# Shaping a minibinder for a DUF4404 protein

A phenylalanine sits in the middle of a largely helical site on the target, a DUF4404 family protein from Leptolyngbyaceae, with an isoleucine beside it and lysines and asparagines nearby.

Target sequence: MPESTTEQPGIKELLTELQTAIASATELSEKGKTNALEQVKTLAEVGQNPEQPEKKSLGEKAMIFLKGTIANLPDTAKLAEASSKLLPLIAKALGLPM

Starting minibinder, 80 residues: SAEERRRRFIRDLVELAEELIREVEADPSEELKAVAKFFGKGRKLLIKGGSEEAEDVYNVVANLIILGKYKDAKKYLKEV

Structure prediction before any mutation:
């Protein structure tokens, strides 16, 4: 199926990078990875539906959940390093508060 | 015991969910702050009491909170 053209190429790349970092993180349990990846999917839905205010509310909460999950990782964790760069860019691209 | 830790974890999460519901009902403009408080305190509870079953419960609750279904999260917790 063709991808929606309303999403910016930068947001798709950013979300893919975050997804990859979560999937490869050794510091998360498999259940922790699954739940975090569900929130990346939520953020992707926000990007695909930029005119829907209810989607922004979901994205804001998904970001808060992800930040909390990552805050308990050591600073040297690759996921923590990746997230410190990716989450602000994703928030900016989706029009979410930083 | 493991059962006692599980019951305490569930009870503490119910209290957090009730607090979230009260805060949002009292001042809807503070909804995101209330959610952040829930996830902050809830994550610490999970880490302290950590088990795979507790993580399963927490993940269900977290998804409901993200969806804005705060009363459903409380209901779920009272049924587990």
């Amino acid at each position: 199926m063709p991808e929606s053209t309303t999403e910016q190429p930068g947001i798709k790349e950013l979300l893919t990078e975050l997804q990859t970092a979560i999937a490869s993180a050794t510091e998360l349990s498999e259940k922790g990875k699954t739940n975090a990846l569900e929130q990346v999917k939520t953020l992707a839905e926000v990007g695909q539906n930029p005119e829907q205010p209810e989607k922004k509310s979901l994205g804001e909460k998904a970001m808060i959940f992800l930040k909390g999950t990552i805050a308990n990782l050591p600073d040297t964790a690759k996921l923590a390093e990746a997230s410190s760069k990716l989450l602000p860019l994703i928030a900016k691209a989706l029009g979410l508060p930083m | 015991s493991a059962e006692e830790r599980r019951r305490r974890f569930i009870r503490d999460l119910v209290e957090l969910a009730e607090e979230l519901i009260r805060e949002v009902e009292a001042d809807p403009s503070e909804e995101l702050k209330a959610v952040a408080k829930f996830f902050g305190k809830g994550r610490k509870l999970l880490i302290k009491g950590g088990s795979e079953e507790a993580e399963d419960v927490y993940n269900v609750v977290a998804n409901l909170i993200i969806l804005g279904k705060y009363k459903d999260a409380k209901k779920y917790l009272k049924e587990v």

The binder's second and third helices meet around that phenylalanine, target F65, and reach toward target K31, K61 and N72. All structures and binding effects here are computed rather than measured. Each round mutates the parent, the best binder so far.

## Round 1

Q: What do R43Y and E79S do to the starting design?

A: Their predicted effect is negative. In binder helix 2, tyrosine lies against target T69 and N72 just as arginine does, while position 79 in helix 4 has no lasting contact either way. The contacts do not explain the drop.

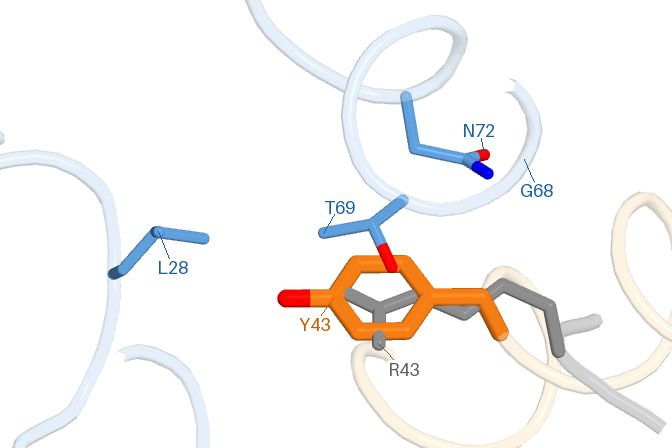
R43Y near target T69 and N72, with the old side chain gray, the new one orange and target residues blue. Each close-up shows one of several predicted models, with close polar atoms joined by dashes; some don't hold up in repeat predictions, and the text doesn't count them.

## Round 2

Q: How do L32I, F39M and E55D compare with the parent?

A: They score about level, and the parent stays. Binder I32 keeps target E60 and K61 but loses I64. Methionine at 39 covers target I64 and F65 as phenylalanine does. The shorter D55 still hydrogen-bonds to target S29 but leaves target K31, which also loses its salt bridge to binder E52. Preserving each side chain's character seems to be tolerated.

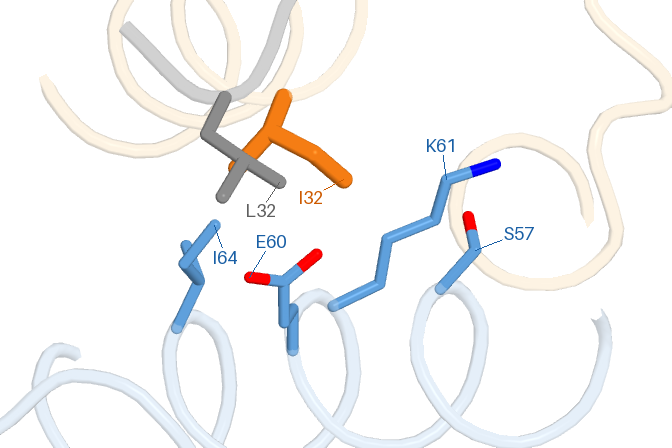
L32I beside target E60, K61 and I64.

## Round 3

Q: What follows from E30K, E55W and D56E?

A: The calculation disfavors them. In binder helix 3, W55 gives up glutamate's hydrogen bond to target S29 and its contact with target K31. Binder E56 preserves the salt bridge to that lysine, and loop position 30 stays off the interface, making E55W the likeliest cause.

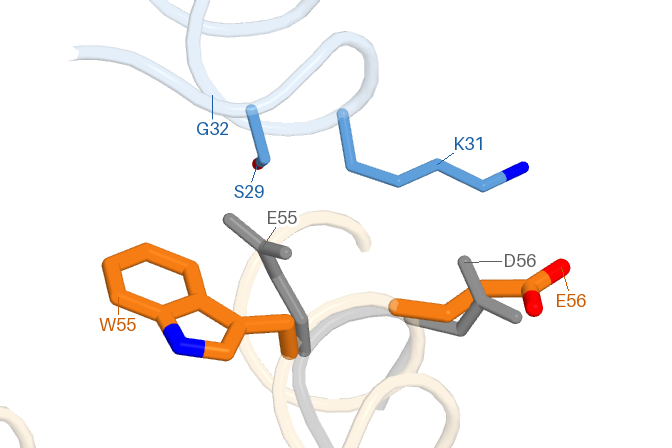
E55W and D56E with target S29, K31 and G32.

## Round 4

Q: How does the binder fare with F39R, E52R and I66S?

A: It scores far below the parent, with no reliable placement on the target. In the parent, F39 covers target I64 and F65, I66 rests against target Q39, K61 and F65, and E52 pairs with target K31. Lost hydrophobic contact and the reversed charge could both contribute.

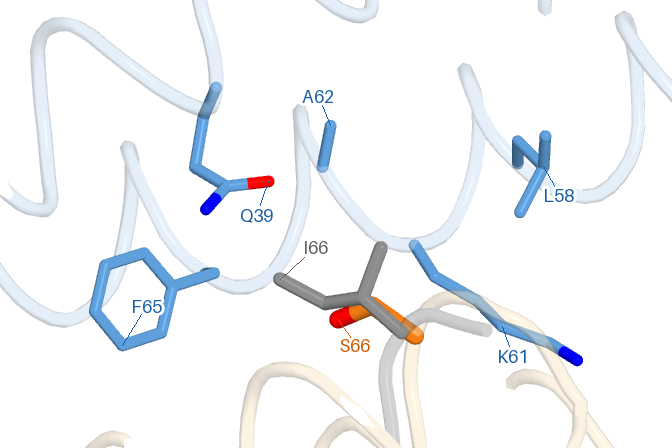
I66S laid onto the parent's pose, near target Q39, K61 and F65.

## Round 5

Q: What is the effect of L32R, Y58E and I66T?

A: The predicted effect is strongly negative, and the docking becomes uncertain. The parent's L32 nestles against target E60, K61 and I64, while its Y58 only grazes target F65. Arginine at 32 and threonine at 66 plausibly suit the nonpolar stem of target K61 poorly, though neither is tested alone.

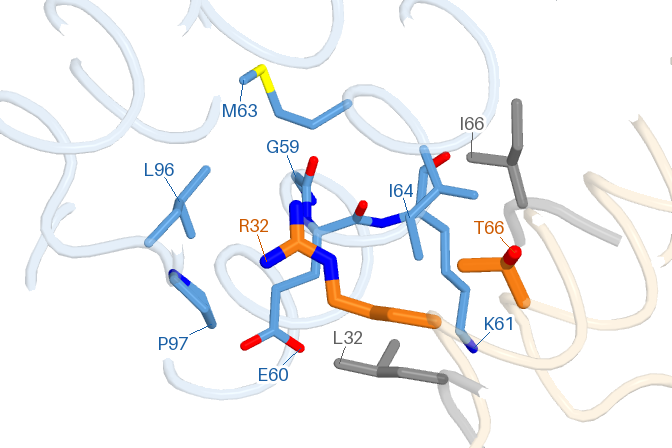
I66T and L32R overlaid on the parent's pose, with target E60, K61 and I64.

## Round 6

Q: What happens with F39R and E52R when binder I66 is left in place?

A: The pair is heavily disfavored by the calculation, and no dependable complex emerges even without I66S. Round 2 loses the binder's E52 salt bridge with no net change, which points toward the charge placed beside target I64 and F65. Repulsion between binder R52 and target K31 remains possible too.

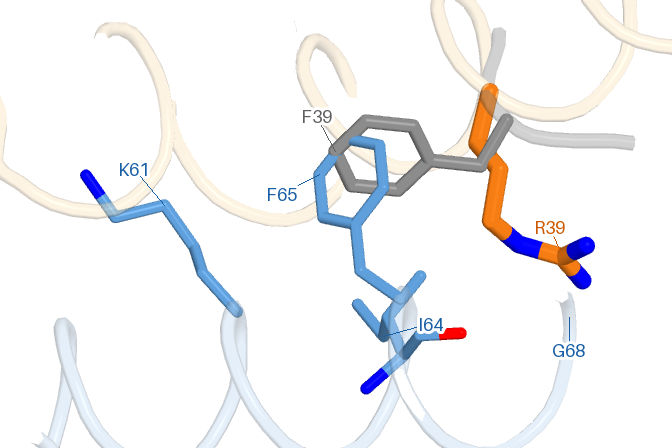
F39R facing target I64 and F65.

## Round 7

Q: Where do L32Q, I47T and E52D leave the design?

A: It is far inferior by the score. Binder Q32 trades leucine's packing against target E60, K61 and I64 for a hydrogen bond to E60. Binder T47 hardly reaches target N72, and D52 replaces the salt bridge to target K31 with a backbone hydrogen bond. Binder R43 gains contact with target G68, but the losses apparently dominate.

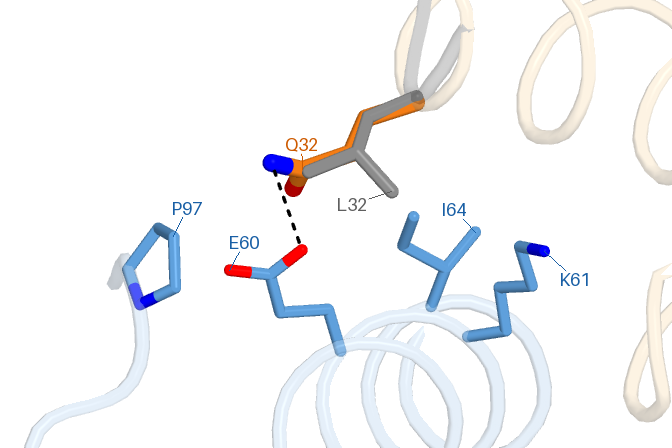
L32Q among target E60, K61, I64 and P97.

## Round 8

Q: How does the calculation treat I66Y and Y70W?

A: It strongly disfavors them and cannot place the binder with confidence. Tyrosine may be too bulky for the space between target Q39, K61 and F65. Tryptophan at 70, in binder helix 4, lacks the hydroxyl that probably supplies the parent's hydrogen bond to target K61.

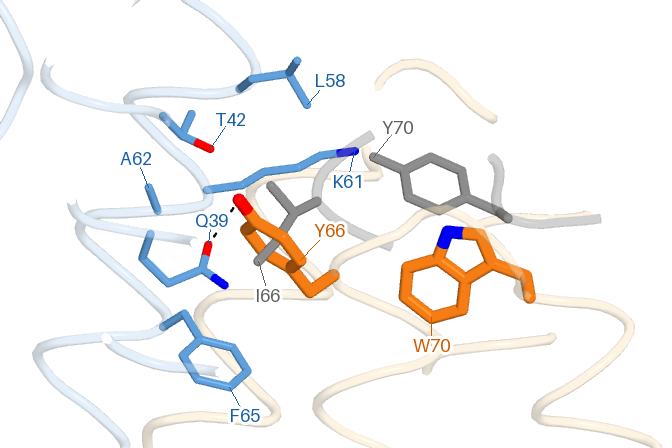
I66Y and Y70W near target Q39, K61 and F65.

## Round 9

Q: What comes of R43H, I65D and I66E?

A: The variant scores far below the parent, and its position on the target is unresolved. Binder I65 only brushes target K61 in the parent, whereas I66 is central. Burying a carboxylate against target F65 is probably costly, although histidine at 43 could also disturb contacts with target T69 and N72.

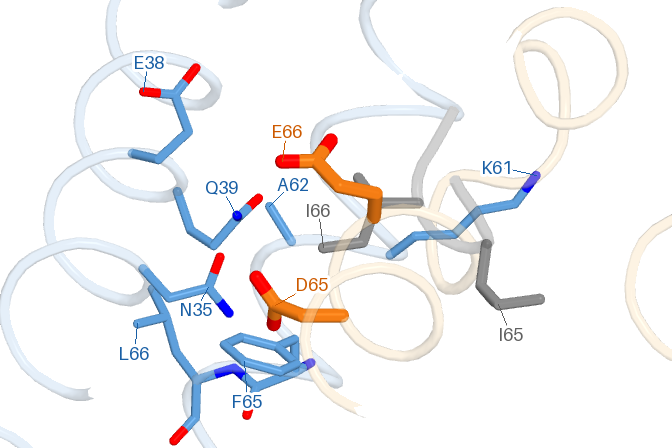
I66E and I65D superimposed on the parent's pose, with target Q39, K61 and F65.

## Round 10

Q: What do L67E and L77A do?

A: Their predicted effect is strongly positive, and this variant becomes the parent. In binder helix 3, E67 settles against target L58, which leucine only skims. Position 77 in helix 4 has no stable contact before or after, so any effect there is presumably indirect. Binder E52 loses its salt bridge to target K31. These small shifts hardly explain so large a gain.

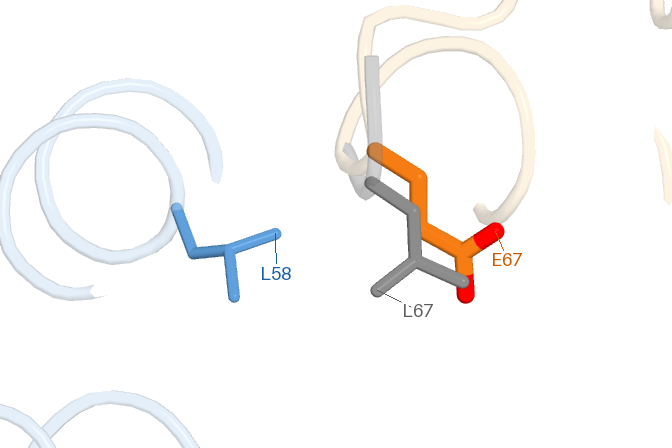
L67E next to target L58.

## Round 11

Q: How does R43Y fare alongside G49V and G68S?

A: The set is favored by the calculation and is carried forward. In a binder loop, S68 hydrogen-bonds to target K61, which glycine scarcely meets. Binder Y43 stays against target T69 and N72 but lacks arginine's hydrogen bond to T69, and V49 makes no lasting contact.

Elsewhere, binder V35 gains contact with target K61, and target N72 gains a backbone hydrogen bond with binder G40 while losing binder I47. Since R43Y also appears in the disfavored round 1, the serine is a plausible but unproven source of the gain.

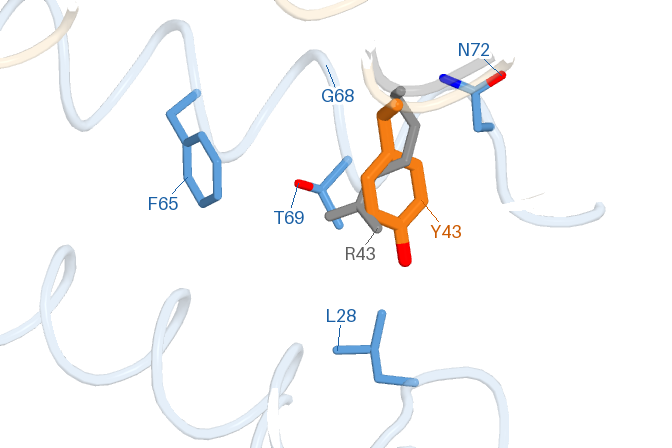
R43Y with target F65, T69 and N72.

## Round 12

Q: What is predicted for A62G and I66D?

A: The effect is strongly negative, leaving no trustworthy bound arrangement. Binder A62 and I66 both touch target F65 in the parent. Glycine removes a methyl group and can loosen a helix, while aspartate brings charge, so both may undo the ring's nonpolar surroundings.

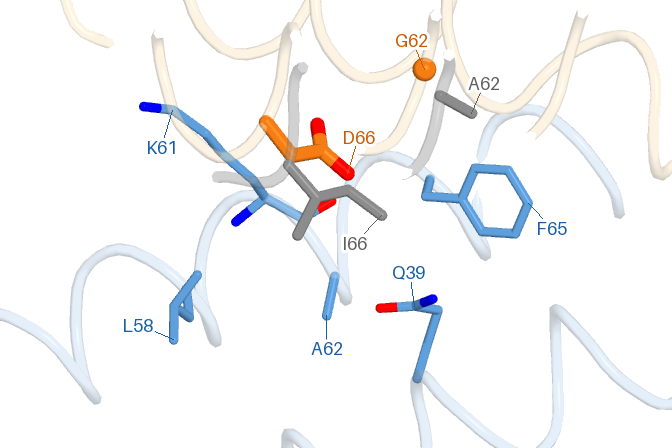
I66D and A62G placed on the parent's pose, near target Q39, K61 and F65.

## Round 13

Q: How do E30K, G40R and V60K compare with the parent?

A: They score above it, and all three are kept. Binder R40 retains the backbone hydrogen bond to target N72 and adds contact with target A71, while binder Y58 now leans on target F65. Neither new lysine steadily touches the target. Replacing glycine may extend the interface and stiffen helix 2, but its share is not isolated.

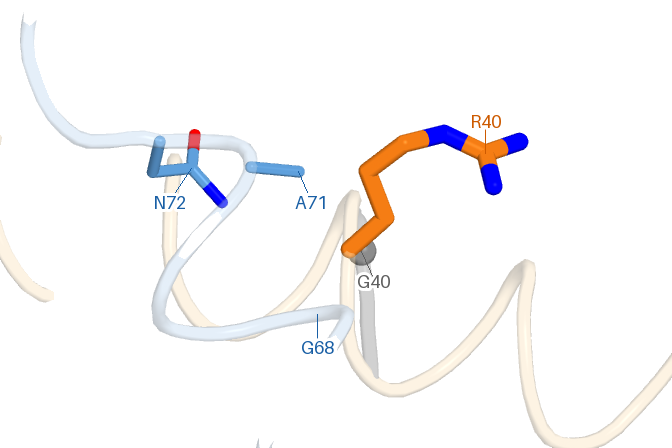
G40R alongside target G68, A71 and N72.

## Round 14

Q: What follows from V35I and Y58F?

A: The variant is far inferior by the score. Binder I35 still meets target K61, and F58 still meets target F65. Binder Y43 leaves target N72 for F65 and hydrogen-bonds to target T69, binder I47 regains target N72, and binder I66 loses target Q39. The added carbon or missing hydroxyl may shift the fit, but the contacts do not account for so large a drop.

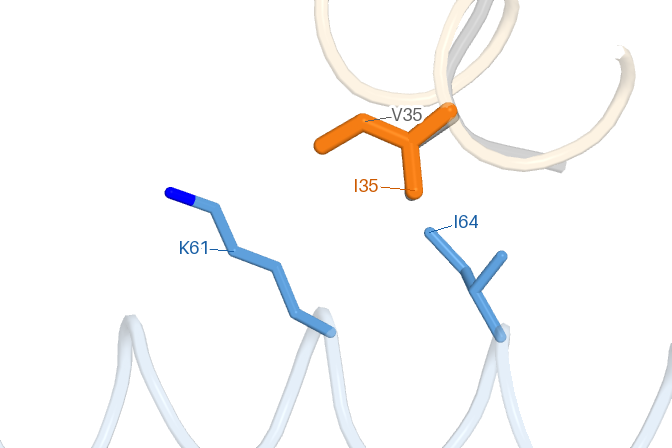
V35I beside target K61 and I64.

## Round 15

Q: What happens with F39Y and S68A?

A: They are strongly disfavored by the calculation, which finds no convincing binding mode. Tyrosine brings a hydroxyl toward the nonpolar target I64 and F65, and alanine removes the serine that hydrogen-bonds to target K61. Either could be responsible.

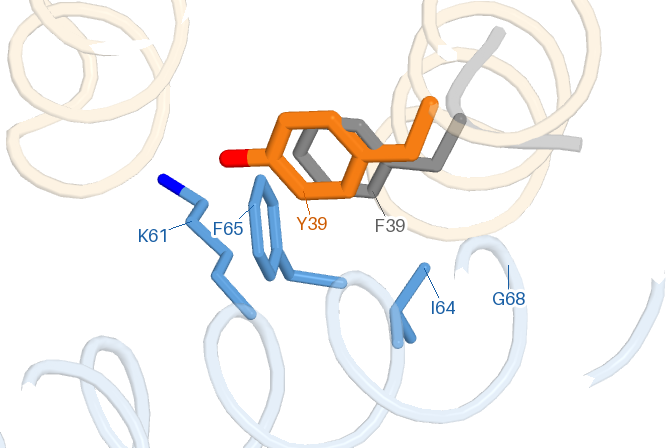
F39Y near target I64 and F65.

## Round 16

Q: Where do R40L and E55W leave the design?

A: It scores below the parent. Binder L40 only grazes target G68, A71 and N72, losing the backbone hydrogen bond. Binder W55 lies against target K31 and G32 without glutamate's hydrogen bonds to target S29 and the G32 backbone.

Nearby, binder D56 loses packing against target K31, binder N59 switches its hydrogen bond from target N35 to E38, and binder N63 bonds to target E38 and Q39. The new bonds apparently do not compensate.

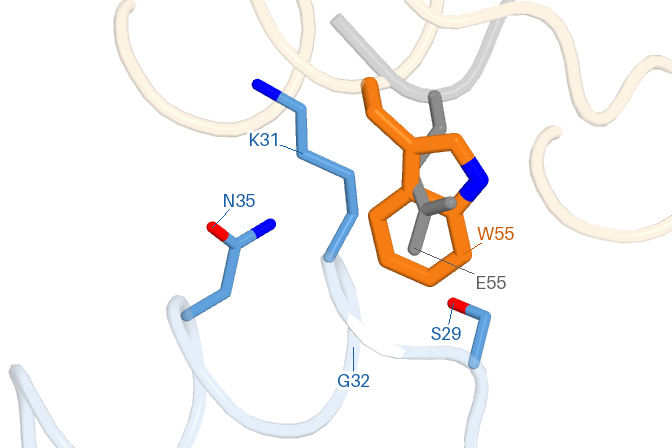
E55W among target S29, K31, G32 and N35.

## Round 17

Q: What is the effect of E15K and E67L?

A: The predicted effect is about neutral, so the parent stays. Position 15 in binder helix 1 is off the interface, and the restored L67 again only skims target L58. Glutamate at 67 thus seems dispensable here, which hints that L77A contributes to the gain in round 10.

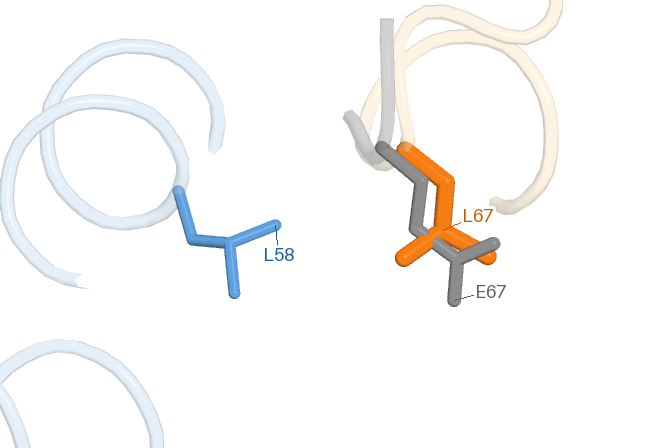
E67L next to target L58.

## Round 18

Q: How does the binder fare with K44L and Y70Q?

A: It scores far below the parent. Binder position 44 has only marginal contact with target N72 as either residue, whereas Q70 loses tyrosine's hydrogen bond to target K61. That loss is the likelier cause, perhaps because glutamine is shorter and more flexible.

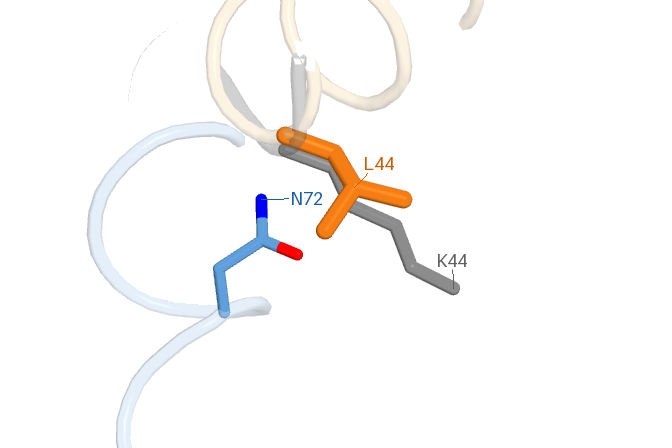
K44L near target N72.

## What the target wants

The best design is the parent from round 13, which scores far above the start and has a confidently predicted interface. It carries E30K, G40R, R43Y, G49V, V60K, L67E, G68S and L77A.

Final sequence: SAEERRRRFIRDLVELAEELIREVEADPSKELKAVAKFFRKGYKLLIKVGSEEAEDVYNKVANLIIESKYKDAKKYAKEV

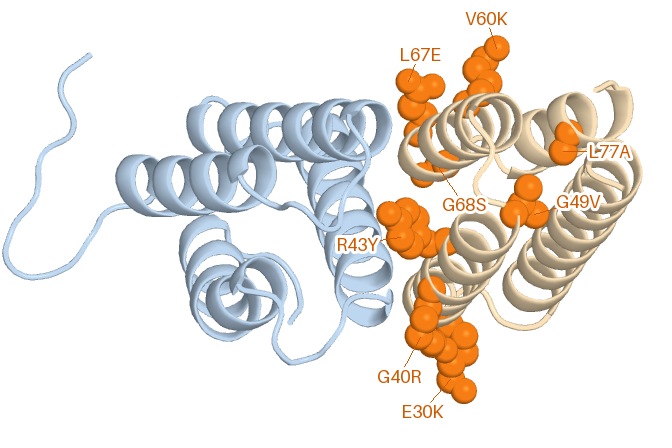
The final complex, with the target pale blue, the binder pale orange and side chains that differ from the start as orange spheres.

The predictions favor a hydrophobic center over target I64, F65 and the stem of K61, supplied by binder L32, V35, F39, A62 and I66, with Y58 alongside. Isoleucine at 32 and methionine at 39 appear tolerated.

Around that center, they favor polar partners. Target K61 takes a salt bridge from binder E31 and hydrogen bonds from binder S68 and Y70. Acidic side chains at binder 55 and 56 suit target S29 and K31, and binder N59 hydrogen-bonds to target N35. At another edge, binder R40 and Y43 cover target T69, A71 and N72.

The calculation disfavors variants with polar or charged residues at binder 32, 39 or 66, tyrosine at 39 or 66, tryptophan at 55, or tryptophan or glutamine at 70, and even the conservative pair V35I and Y58F. Because every round combines mutations, each preference at a single position remains an inference.